Engineer: The target is the bacterial cobalamin biosynthesis protein CbiX: MHTEKFLLIVDHGSKRPEAAAFLERLATQVATAKPDWQVRTAHLEICPPDIAEAIDRCVGDGAREIVIQPFFLLPGRHTREDIPAIAEAARVKHANCTIRVGAAIGEDDQMVEILVRRATALLAETS

The starting antibody Fv, numbered sequentially along each chain, is: VH: EVQLVESGGGLVQPGGSLRLSCAASGYTFTRDIMNWVRQAPGKGLEWVGDILFSYDYANYNQNFKDRFTISRDKSKNTAYLQMNSLRAEDTAVYYCARVNVQGKGGRPFAYWGQGTLVTVSS VL: DIQMTQSPSSLSASVGDRVTITCRASESSSGLLLLVANWFQQKPGKAPKLLIYSTSYLASGVPSRFSGSGSGTDFTLTISSLQPEDFATYYCHQQGLFPSAFGQGTKVEIK

Predicted structure:
Amino acid sequence: MHTEKFLLIVDHGSKRPEAAAFLERLATQVATAKPDWQVRTAHLEICPPDIAEAIDRCVGDGAREIVIQPFFLLPGRHTREDIPAIAEAARVKHANCTIRVGAAIGEDDQMVEILVRRATALLAETS
Amino acid sequence: EVQLVESGGGLVQPGGSLRLSCAASGYTFTRDIMNWVRQAPGKGLEWVGDILFSYDYANYNQNFKDRFTISRDKSKNTAYLQMNSLRAEDTAVYYCARVNVQGKGGRPFAYWGQGTLVTVSS
Amino acid sequence: DIQMTQSPSSLSASVGDRVTITCRASESSSGLLLLVANWFQQKPGKAPKLLIYSTSYLASGVPSRFSGSGSGTDFTLTISSLQPEDFATYYCHQQGLFPSAFGQGTKVEIK
């Protein structure tokens, strides 16, 4: 590994193991597409690891730059306030690591393409 | 060093069942996806299914979903393939393969077992 | 879900030849720019060996005469100068978020 780039994908957390399993599979696929990145997962609450713990682990594994991507469709209190506050506390704790927080995943023009593509495929099935 | 060893293959009659095992050594699975891939004699590779080891959550090739079950035992560092209602066309070498691309040095499908032969014949 | 179609199914070539194998993912309409392919070499009686991962990255210990490329649904494995030890069957593989798929294989025979 020649880079210290880490992506931390964060959801709310869930008691249902299917949600955490999905996030792990997603992280694996992102890492497959970007093999020079380290891709990890964390949860805001409910199940481990939480975001602060996951950041600590990333730094312990050599992270010099961490991008936190909220896996939340819509912006809200968690993406605007809670996650940024956790990131700020982590910046204080890990002065040699750059930590950035992205917007909610739904704030992306690709959402339009996803909807059109999925709807188009279903409409084609009505032959 | 990661090593994967399949076992449990053998001769079985049509309609029978077998359970295959894939045991790992030299490494404890954490966030691995363990895959089952088979190869009939003279044929290509066919993905059977996989399991995300941490969460006991499996995905299947639709052709096998009603007859095959993938599971794991964390304490034994082992994944399983339960095959039921076996048919002659299930005769193949069955491989397990690891996917773990997180952390340094990880690569998808870098580690395969040597395979275990299942023969379904009268 | 996704099916992978390789071309050709077999080929015969001389030592030193440039060999190209192609692989196309089926039109299940997943995002085109982030699809990736892995390439495997398999010799008789042996488990598959990873050659190329994530479309273009050379696996550890694989000679530099092997290269991979592609985007969208179209992927290519190239052997720039075929060697006697490259007699094998080659498989493409697409690892997706959903069920993965192997191509049917390309048998490479040395003349």
């Amino acid at each position: 590994m020649h880079t210290e780039k880490f992506l931390l994908i964060v959801d709310h957390g869930s008691k249902r193991p299917e949600a955490a399993a999905f996030l792990e599979r997603l992280a694996t696929q992102v890492a497959t597409a970007k093999p020079d990145w380290q891709v990890r997962t964390a949860h805001l609450e409910i199940c481990p690891p939480d975001i602060a713990e996951a950041i600590d682990r990333c730094v312990g594994d050599g992270a010099r730059e961490i991008v936190i991507q909220p896996f939340f469709l819509l912006p809200g209190r968690h993406t605007r306030e809670d996650i940024p506050a956790i990131a700020e506390a982590a910046r204080v704790k890990h002065a040699n690591c750059t930590i950035r927080v992205g917007a909610a995943i739904g704030e992306d023009d690709q959402m339009v393409e996803i909807l059109v593509r999925r709807a188009t495929a279903l409409l084609a099935e009505t032959s | 060093e990661v090593q994967l060893v399949e076992s449990g293959g053998g001769l079985v009659q049509p309609g029978g069942s077998l359970r295959l095992s894939c045991a790992a050594s030299g490494y404890t699975f954490t966030r691995d996806i363990m895959n089952w891939v088979r190869q009939a004699p003279g044929k290509g590779l066919e993905w059977v299914g996989d399991i995300l080891f941490s969460y006991d959550y499996a995905n299947y090739n639709q052709n096998f979903k009603d007859r095959f079950t993938i599971s794991r035992d964390k304490s034994k560092n082992t994944a399983y393939l339960q095959m039921n209602s076996l048919r002659a066309e299930d005769t193949a070498v069955y491989y397990c393969a690891r996917v773990n691309v997180q952390g340094k040095g990880g690569r998808p499908f870098a580690y395969w077992g040597q395979g275990t032969l299942v023969t379904v014949s009268s | 879900d996704i099916q992978m179609t390789q071309s050709p199914s077999s080929l015969s070539a001389s030592v030193g030849d440039r060999v190209t194998i192609t692989c196309r993912a089926s039109e299940s309409s997943s995002g085109l720019l982030l699809l990736v392919a892995n390439w495997f070499q398999q010799k008789p009686g042996k488990a598959p060996k990873l050659l190329i991962y994530s479309t273009s990255y050379l696996a550890s210990g694989v000679p530099s005469r092997f290269s991979g490329s592609g985007s969208g649904t179209d992927f290519t494995l190239t052997i720039s100068s075929l060697q006697p030890e490259d007699f094998a069957t080659y498989y493409c593989h697409q690892q997706g978020l959903f069920p993965s798929a192997f191509g049917q294989g390309t048998k490479v025979e040395i003349k």

Analyst: All structures and outcomes here are computed predictions, and none has been tested experimentally.

Engineer: Will the target be bound less tightly after heavy-chain Leu52Gln and Tyr57Val?

Analyst: No, more tightly in the prediction, so this mutant becomes the incumbent, the design that later edits build on. In CDR-H2, Leu52 lies against the target's Ala21, Glu24 and Arg25. Gln52 adds hydrogen bonds to Arg25 and the Ala21 backbone, so an amide probably suits this partly charged helix face. Val57 still touches Ala21, though the tyrosine's hydrogen bond with Arg25 goes.

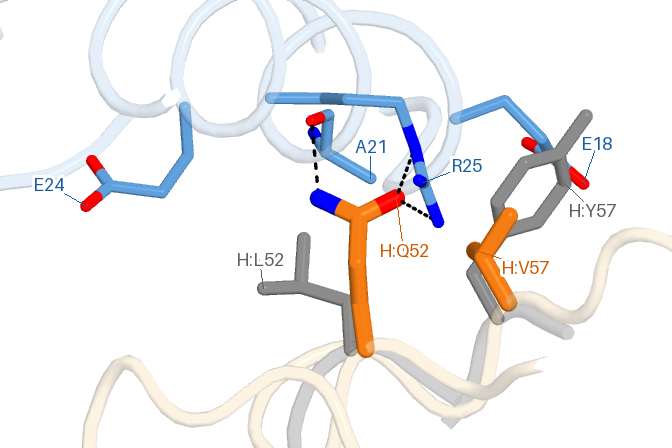
Heavy-chain Leu52Gln and Tyr57Val beside target Glu18, Ala21, Glu24 and Arg25, with old side chains gray, new ones orange and target residues blue. Dashes in these pictures mark polar contacts in a single prediction; the text counts only contacts that most of the models share.

Engineer: Say whether heavy-chain Val101Thr with light-chain Gln95Phe and Leu97Ser raises binding.

Analyst: It does in the prediction, and all three are kept. In CDR-L3, Phe95 trades glutamine's hydrogen bonds to target Gln29 and Thr32 for ring contact with Thr28 and Thr32, while the light-chain Gly96 backbone takes over at Gln29. Ser97 gives up leucine's contact with target Arg25 and Leu26. In CDR-H3, Thr101 touches target Thr28 as valine does. Covering the threonines' methyl groups may help, but no edit is isolated.

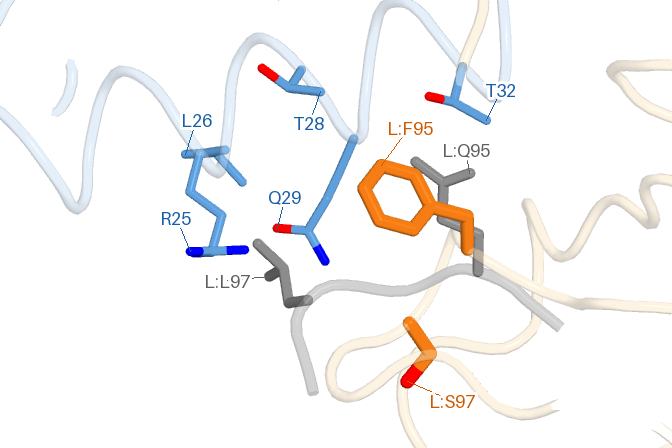
Light-chain Gln95Phe and Leu97Ser with target Arg25, Leu26, Thr28, Gln29 and Thr32.

Engineer: Up, down or flat: how do heavy-chain Tyr55Asp and Val57Ile with light-chain Tyr57Trp affect binding?

Analyst: Sharply down, as modelled, so the incumbent stays. The Tyr55 ring in CDR-H2 covers target Ala20, Ala21 and Glu24. Aspartate touches only Pro17 and Ala21, and brings negative charge to an already acidic patch. Ile57 merely grazes target Glu18, while Trp57 in CDR-L2 keeps Pro35 and adds Asp36. The lost Tyr55 ring is a plausible cause.

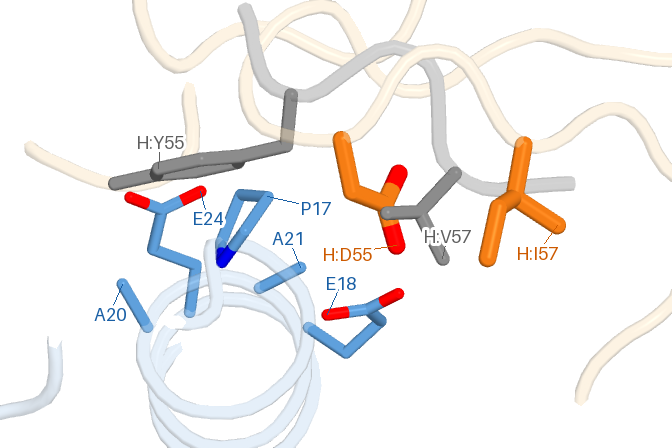
Heavy-chain Tyr55Asp and Val57Ile with target Pro17, Glu18, Ala20, Ala21 and Glu24.

Engineer: So if I introduce light-chain Gly96Met and Phe98Leu, does binding go down?

Analyst: No, it is predicted to go up, and this is the new incumbent. Met96 retains the backbone hydrogen bond to target Gln29 and lays a flexible side chain against Gln29 and Thr32, probably filling space that glycine leaves empty. Leu98 meets target Arg25 as phenylalanine does. Heavy-chain Thr101 also gains a hydrogen bond to target Glu24.

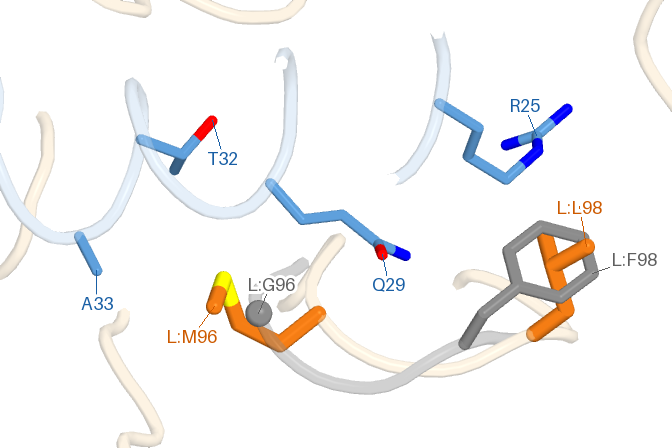
Light-chain Gly96Met and Phe98Leu with target Arg25, Gln29, Thr32 and Ala33.

Engineer: Will the hold on the target weaken after heavy-chain Arg107Gln and light-chain Ser97Thr?

Analyst: No, it is computed to be about equally tight, and neither edit is kept. Position 107 in CDR-H3 has no lasting target contact with either side chain, and Thr97, like serine, only brushes target Gln29.

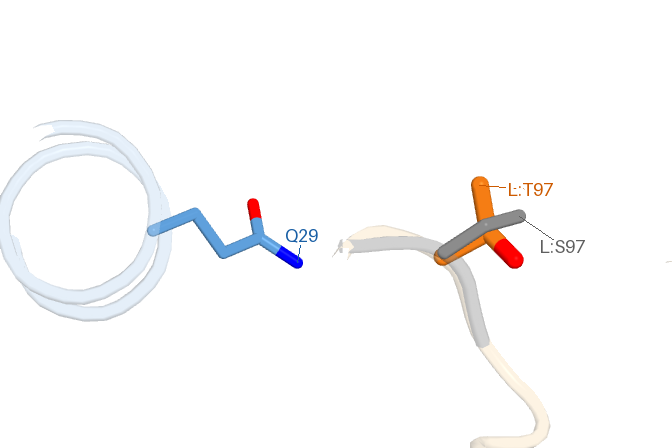
Light-chain Ser97Thr beside target Gln29.

Engineer: Say whether heavy-chain Asp50Phe and Tyr55Glu with light-chain Tyr57Phe raise binding.

Analyst: They don't; they lower predicted binding, and the incumbent stands. In CDR-H2, Phe50 touches target Arg25 but cannot replace aspartate's salt bridge to it. Glu55 still meets target Ala20 and Ala21, but puts a like charge beside Glu24, where tyrosine makes a hydrogen bond. Phe57 keeps the contact with target Pro35. Either heavy-chain edit could account for the drop.

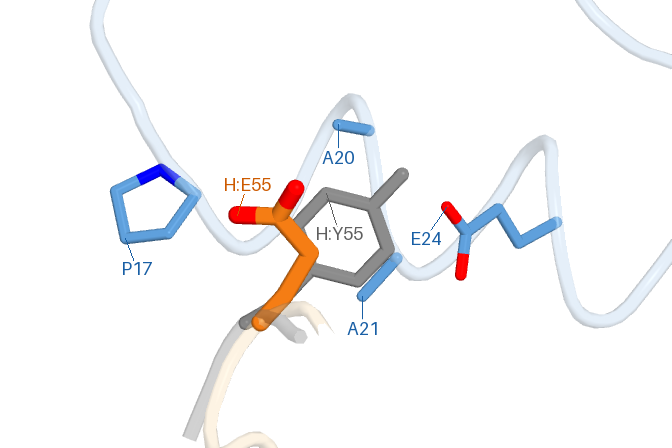
Heavy-chain Tyr55Glu with target Pro17, Ala20, Ala21 and Glu24.

Engineer: Up, down or flat for heavy-chain Arg31Asp with light-chain Ala37Val and Ser97Thr?

Analyst: Up, by prediction, and all three carry forward. The edited residues' contacts don't explain it. In CDR-H1, Asp31 replaces a salt bridge to target Glu24 with a like charge, Val37 in CDR-L1 has no stable target contact, and Thr97 still just skims Gln29. The gain may be indirect: heavy-chain Gln52 now hydrogen-bonds to target Glu24, and heavy-chain Lys104 forms a salt bridge with target Asp61, though it also nears the positive Arg40.

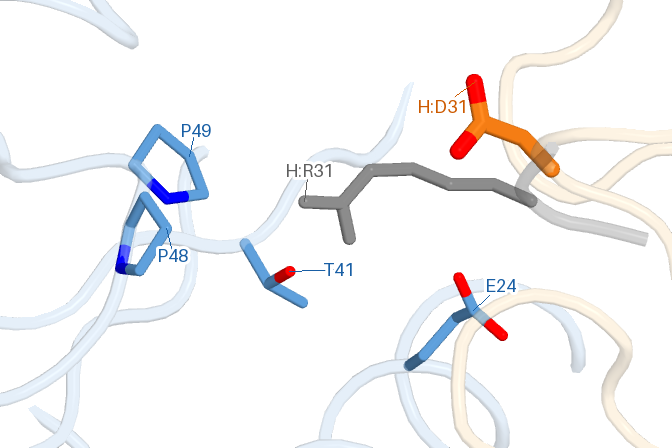
Heavy-chain Arg31Asp with target Glu24, Thr41, Pro48 and Pro49.

Engineer: If I introduce heavy-chain Met34Ile and Arg107Gln, does binding go down?

Analyst: No, modelled binding holds steady, and the incumbent is unchanged. Neither residue at position 34 in CDR-H1 engages the target. Arg107 now donates a hydrogen bond to the target's Pro35 backbone, and glutamine loses it at no apparent cost.

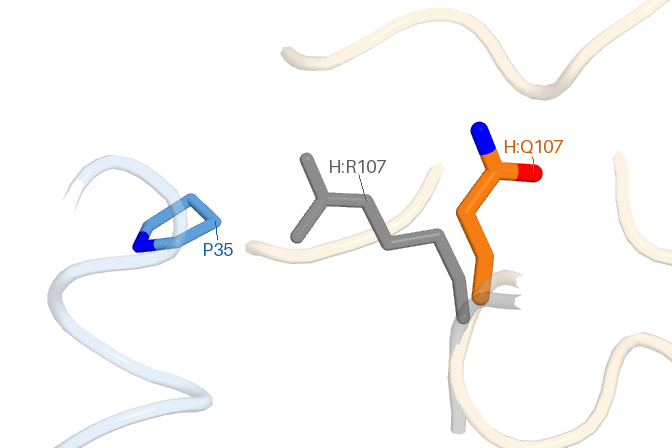
Heavy-chain Arg107Gln near target Pro35.

Engineer: Will the target be held less tightly after heavy-chain Arg107Leu and light-chain Ser29Gln?

Analyst: No, about as tightly in the prediction, so these are set aside. Leucine also drops the bond to the target's Pro35 backbone, which again seems dispensable. In CDR-L1, Gln29 makes only glancing contact with target Arg117, as serine does.

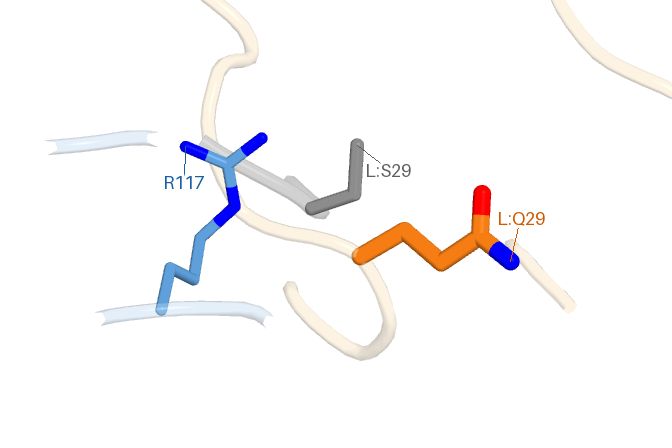
Light-chain Ser29Gln beside target Arg117.

Engineer: Say whether heavy-chain Ile33Val with light-chain Ser29Ala raises binding.

Analyst: It doesn't; predicted binding falls, and we keep the incumbent. The direct changes are too small to explain this: Val33 in CDR-H1 grazes target Arg25 like isoleucine, and Ala29 loses a faint touch on Arg117. Elsewhere, hydrogen bonds from heavy-chain Gln52 to target Glu24 and from the heavy-chain Gln102 backbone to target Arg40 disappear, so the smaller residues may let the loops shift.

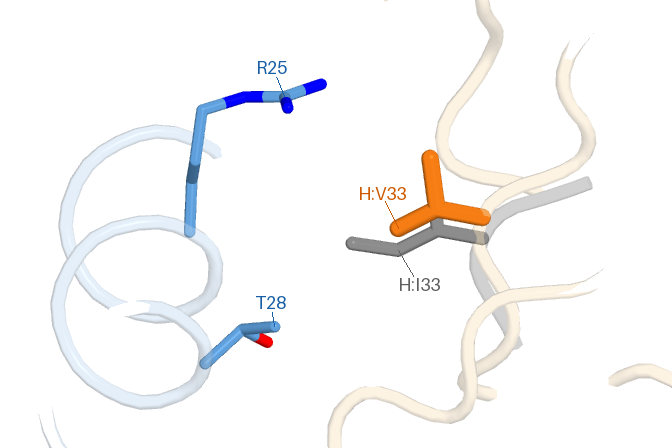
Heavy-chain Ile33Val with target Arg25 and Thr28.

Engineer: Up, down or flat for heavy-chain Tyr55Asp with light-chain Ser30Gly and Ser54Gly?

Analyst: Far down, as computed, and the mutant is dropped. Asp55 again abandons target Ala20 and Glu24. Gly30 in CDR-L1 loosens the contact with target Arg117. Gly54 in CDR-L2 lacks the hydroxyl that bonds to the target's Thr32 backbone, and hardly reaches Pro35. Each edit removes a contact, so all may contribute.

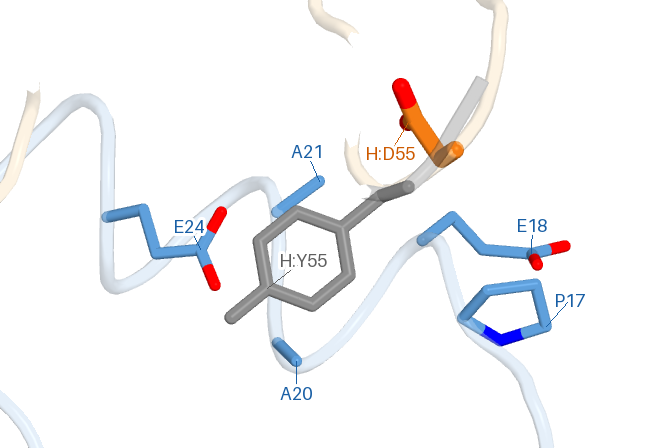
Heavy-chain Tyr55Asp with target Pro17, Glu18, Ala20, Ala21 and Glu24.

Engineer: So with heavy-chain Thr101Ile and light-chain Leu32Phe and Tyr57Trp, does binding go down?

Analyst: Yes, it drops in the prediction, and the incumbent remains. Ile101 cannot make threonine's hydrogen bond to target Glu24 and sits against Thr28 and Ala31 instead. Its loop also loses its links to target Arg40 and Asp61, suggesting that the hydroxyl helps position CDR-H3. Phe32 in CDR-L1 loses a slight touch on target Glu113, and Trp57 again meets Pro35 and Asp36. Either could share the cost.

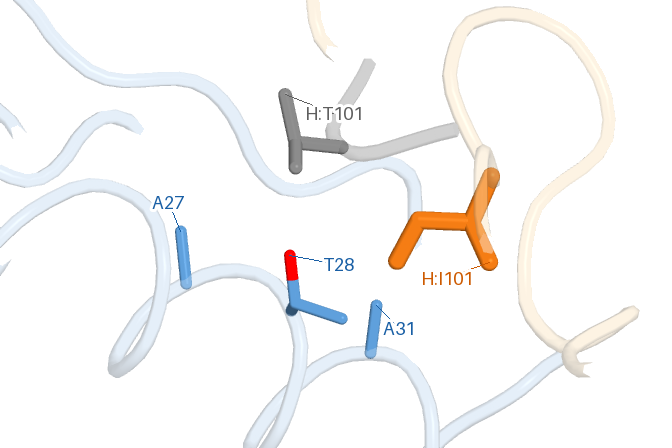
Heavy-chain Thr101Ile with target Ala27, Thr28 and Ala31, the old binder laid onto the new pose.

Engineer: Will the target be bound less tightly after heavy-chain Tyr55Asn and Val99Ser with light-chain Leu98Tyr?

Analyst: Yes, much less tightly in the model, so none is kept. Asn55 hydrogen-bonds to target Glu24 but no longer covers Ala20, and heavy-chain Thr101 loses Glu24. Ser99 in CDR-H3 and Tyr98 keep much the same contacts, with target Thr28 and Arg25 respectively. Asparagine is neutral, so the recurring problem at 55 may be the missing ring more than added charge.

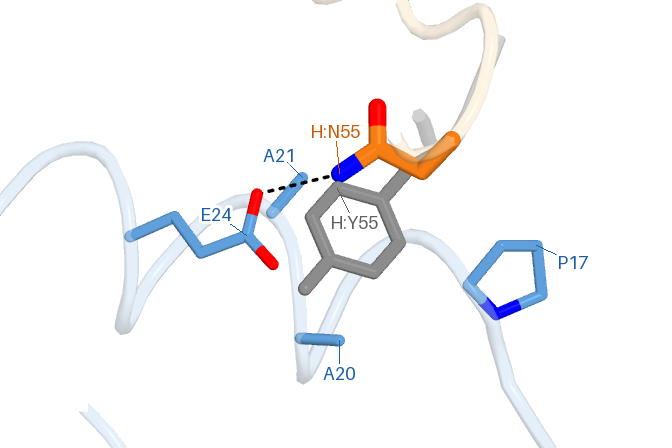
Heavy-chain Tyr55Asn with target Pro17, Ala20, Ala21 and Glu24.

Engineer: Say whether heavy-chain Met34Ile and Ser54Arg with light-chain Ala59Gln raise binding.

Analyst: They do, by prediction, and the mutant becomes the incumbent. The contacts give no clear reason. Ile34 and Gln59, the latter in CDR-L2, have no lasting target contact, and Arg54 in CDR-H2 only brushes target Glu24, as serine does. Its positive charge might offset the crowding of that glutamate with heavy-chain Asp31, but no salt bridge appears.

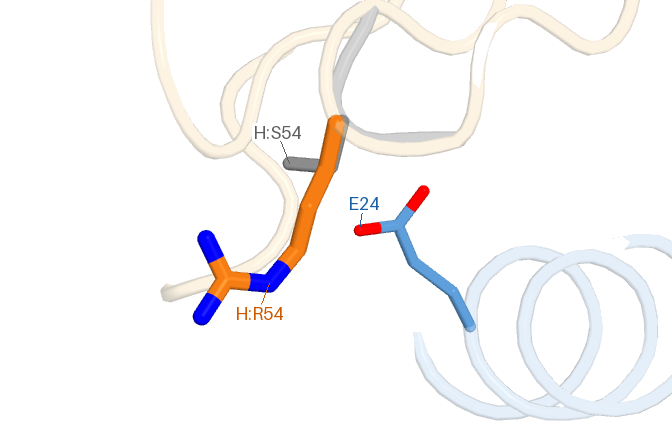
Heavy-chain Ser54Arg beside target Glu24.

Engineer: Which design is best overall?

Analyst: That last mutant, which has a confidently modelled interface and is predicted to bind far better than the start: VH: EVQLVESGGGLVQPGGSLRLSCAASGYTFTDDIINWVRQAPGKGLEWVGDIQFRYDVANYNQNFKDRFTISRDKSKNTAYLQMNSLRAEDTAVYYCARVNTQGKGGRPFAYWGQGTLVTVSS VL: DIQMTQSPSSLSASVGDRVTITCRASESSSGLLLLVVNWFQQKPGKAPKLLIYSTSYLQSGVPSRFSGSGSGTDFTLTISSLQPEDFATYYCHQFMTLPSAFGQGTKVEIK

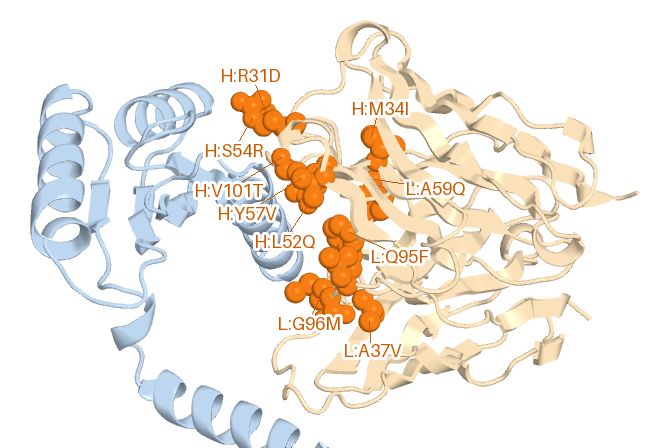
The final complex, with the target pale blue, the binder pale orange and side chains that differ from the start as orange spheres.

Engineer: What does this target want from a binder?

Analyst: The predictions favor covering the target helix from Pro17 to Ala33 with a mix of polar and nonpolar side chains. On the heavy chain, that means an aromatic Tyr55 over target Ala20, Ala21 and Glu24, acidic Asp50 against Arg25, and the hydrogen-bonding Gln52 and Thr101 around Glu24. Heavy-chain Gln102 and Lys104 extend the interface to target Arg40 and Asp61.

On the light chain, they favor nonpolar Met96 against target Gln29 and Thr32, Leu98 against Arg25, the Ser54 hydroxyl at the Thr32 backbone, and Tyr53 and Tyr57 against Pro35. Heavy-chain 107 appears tolerant.

They disfavor small polar or acidic residues at heavy-chain 55 above all. Mutants that remove the heavy-chain Asp50 charge or Thr101 hydroxyl, shrink heavy-chain Ile33, or strip light-chain Ser54 to glycine also fare worse. Every mutant combines edits, so these preferences for single positions remain inferences.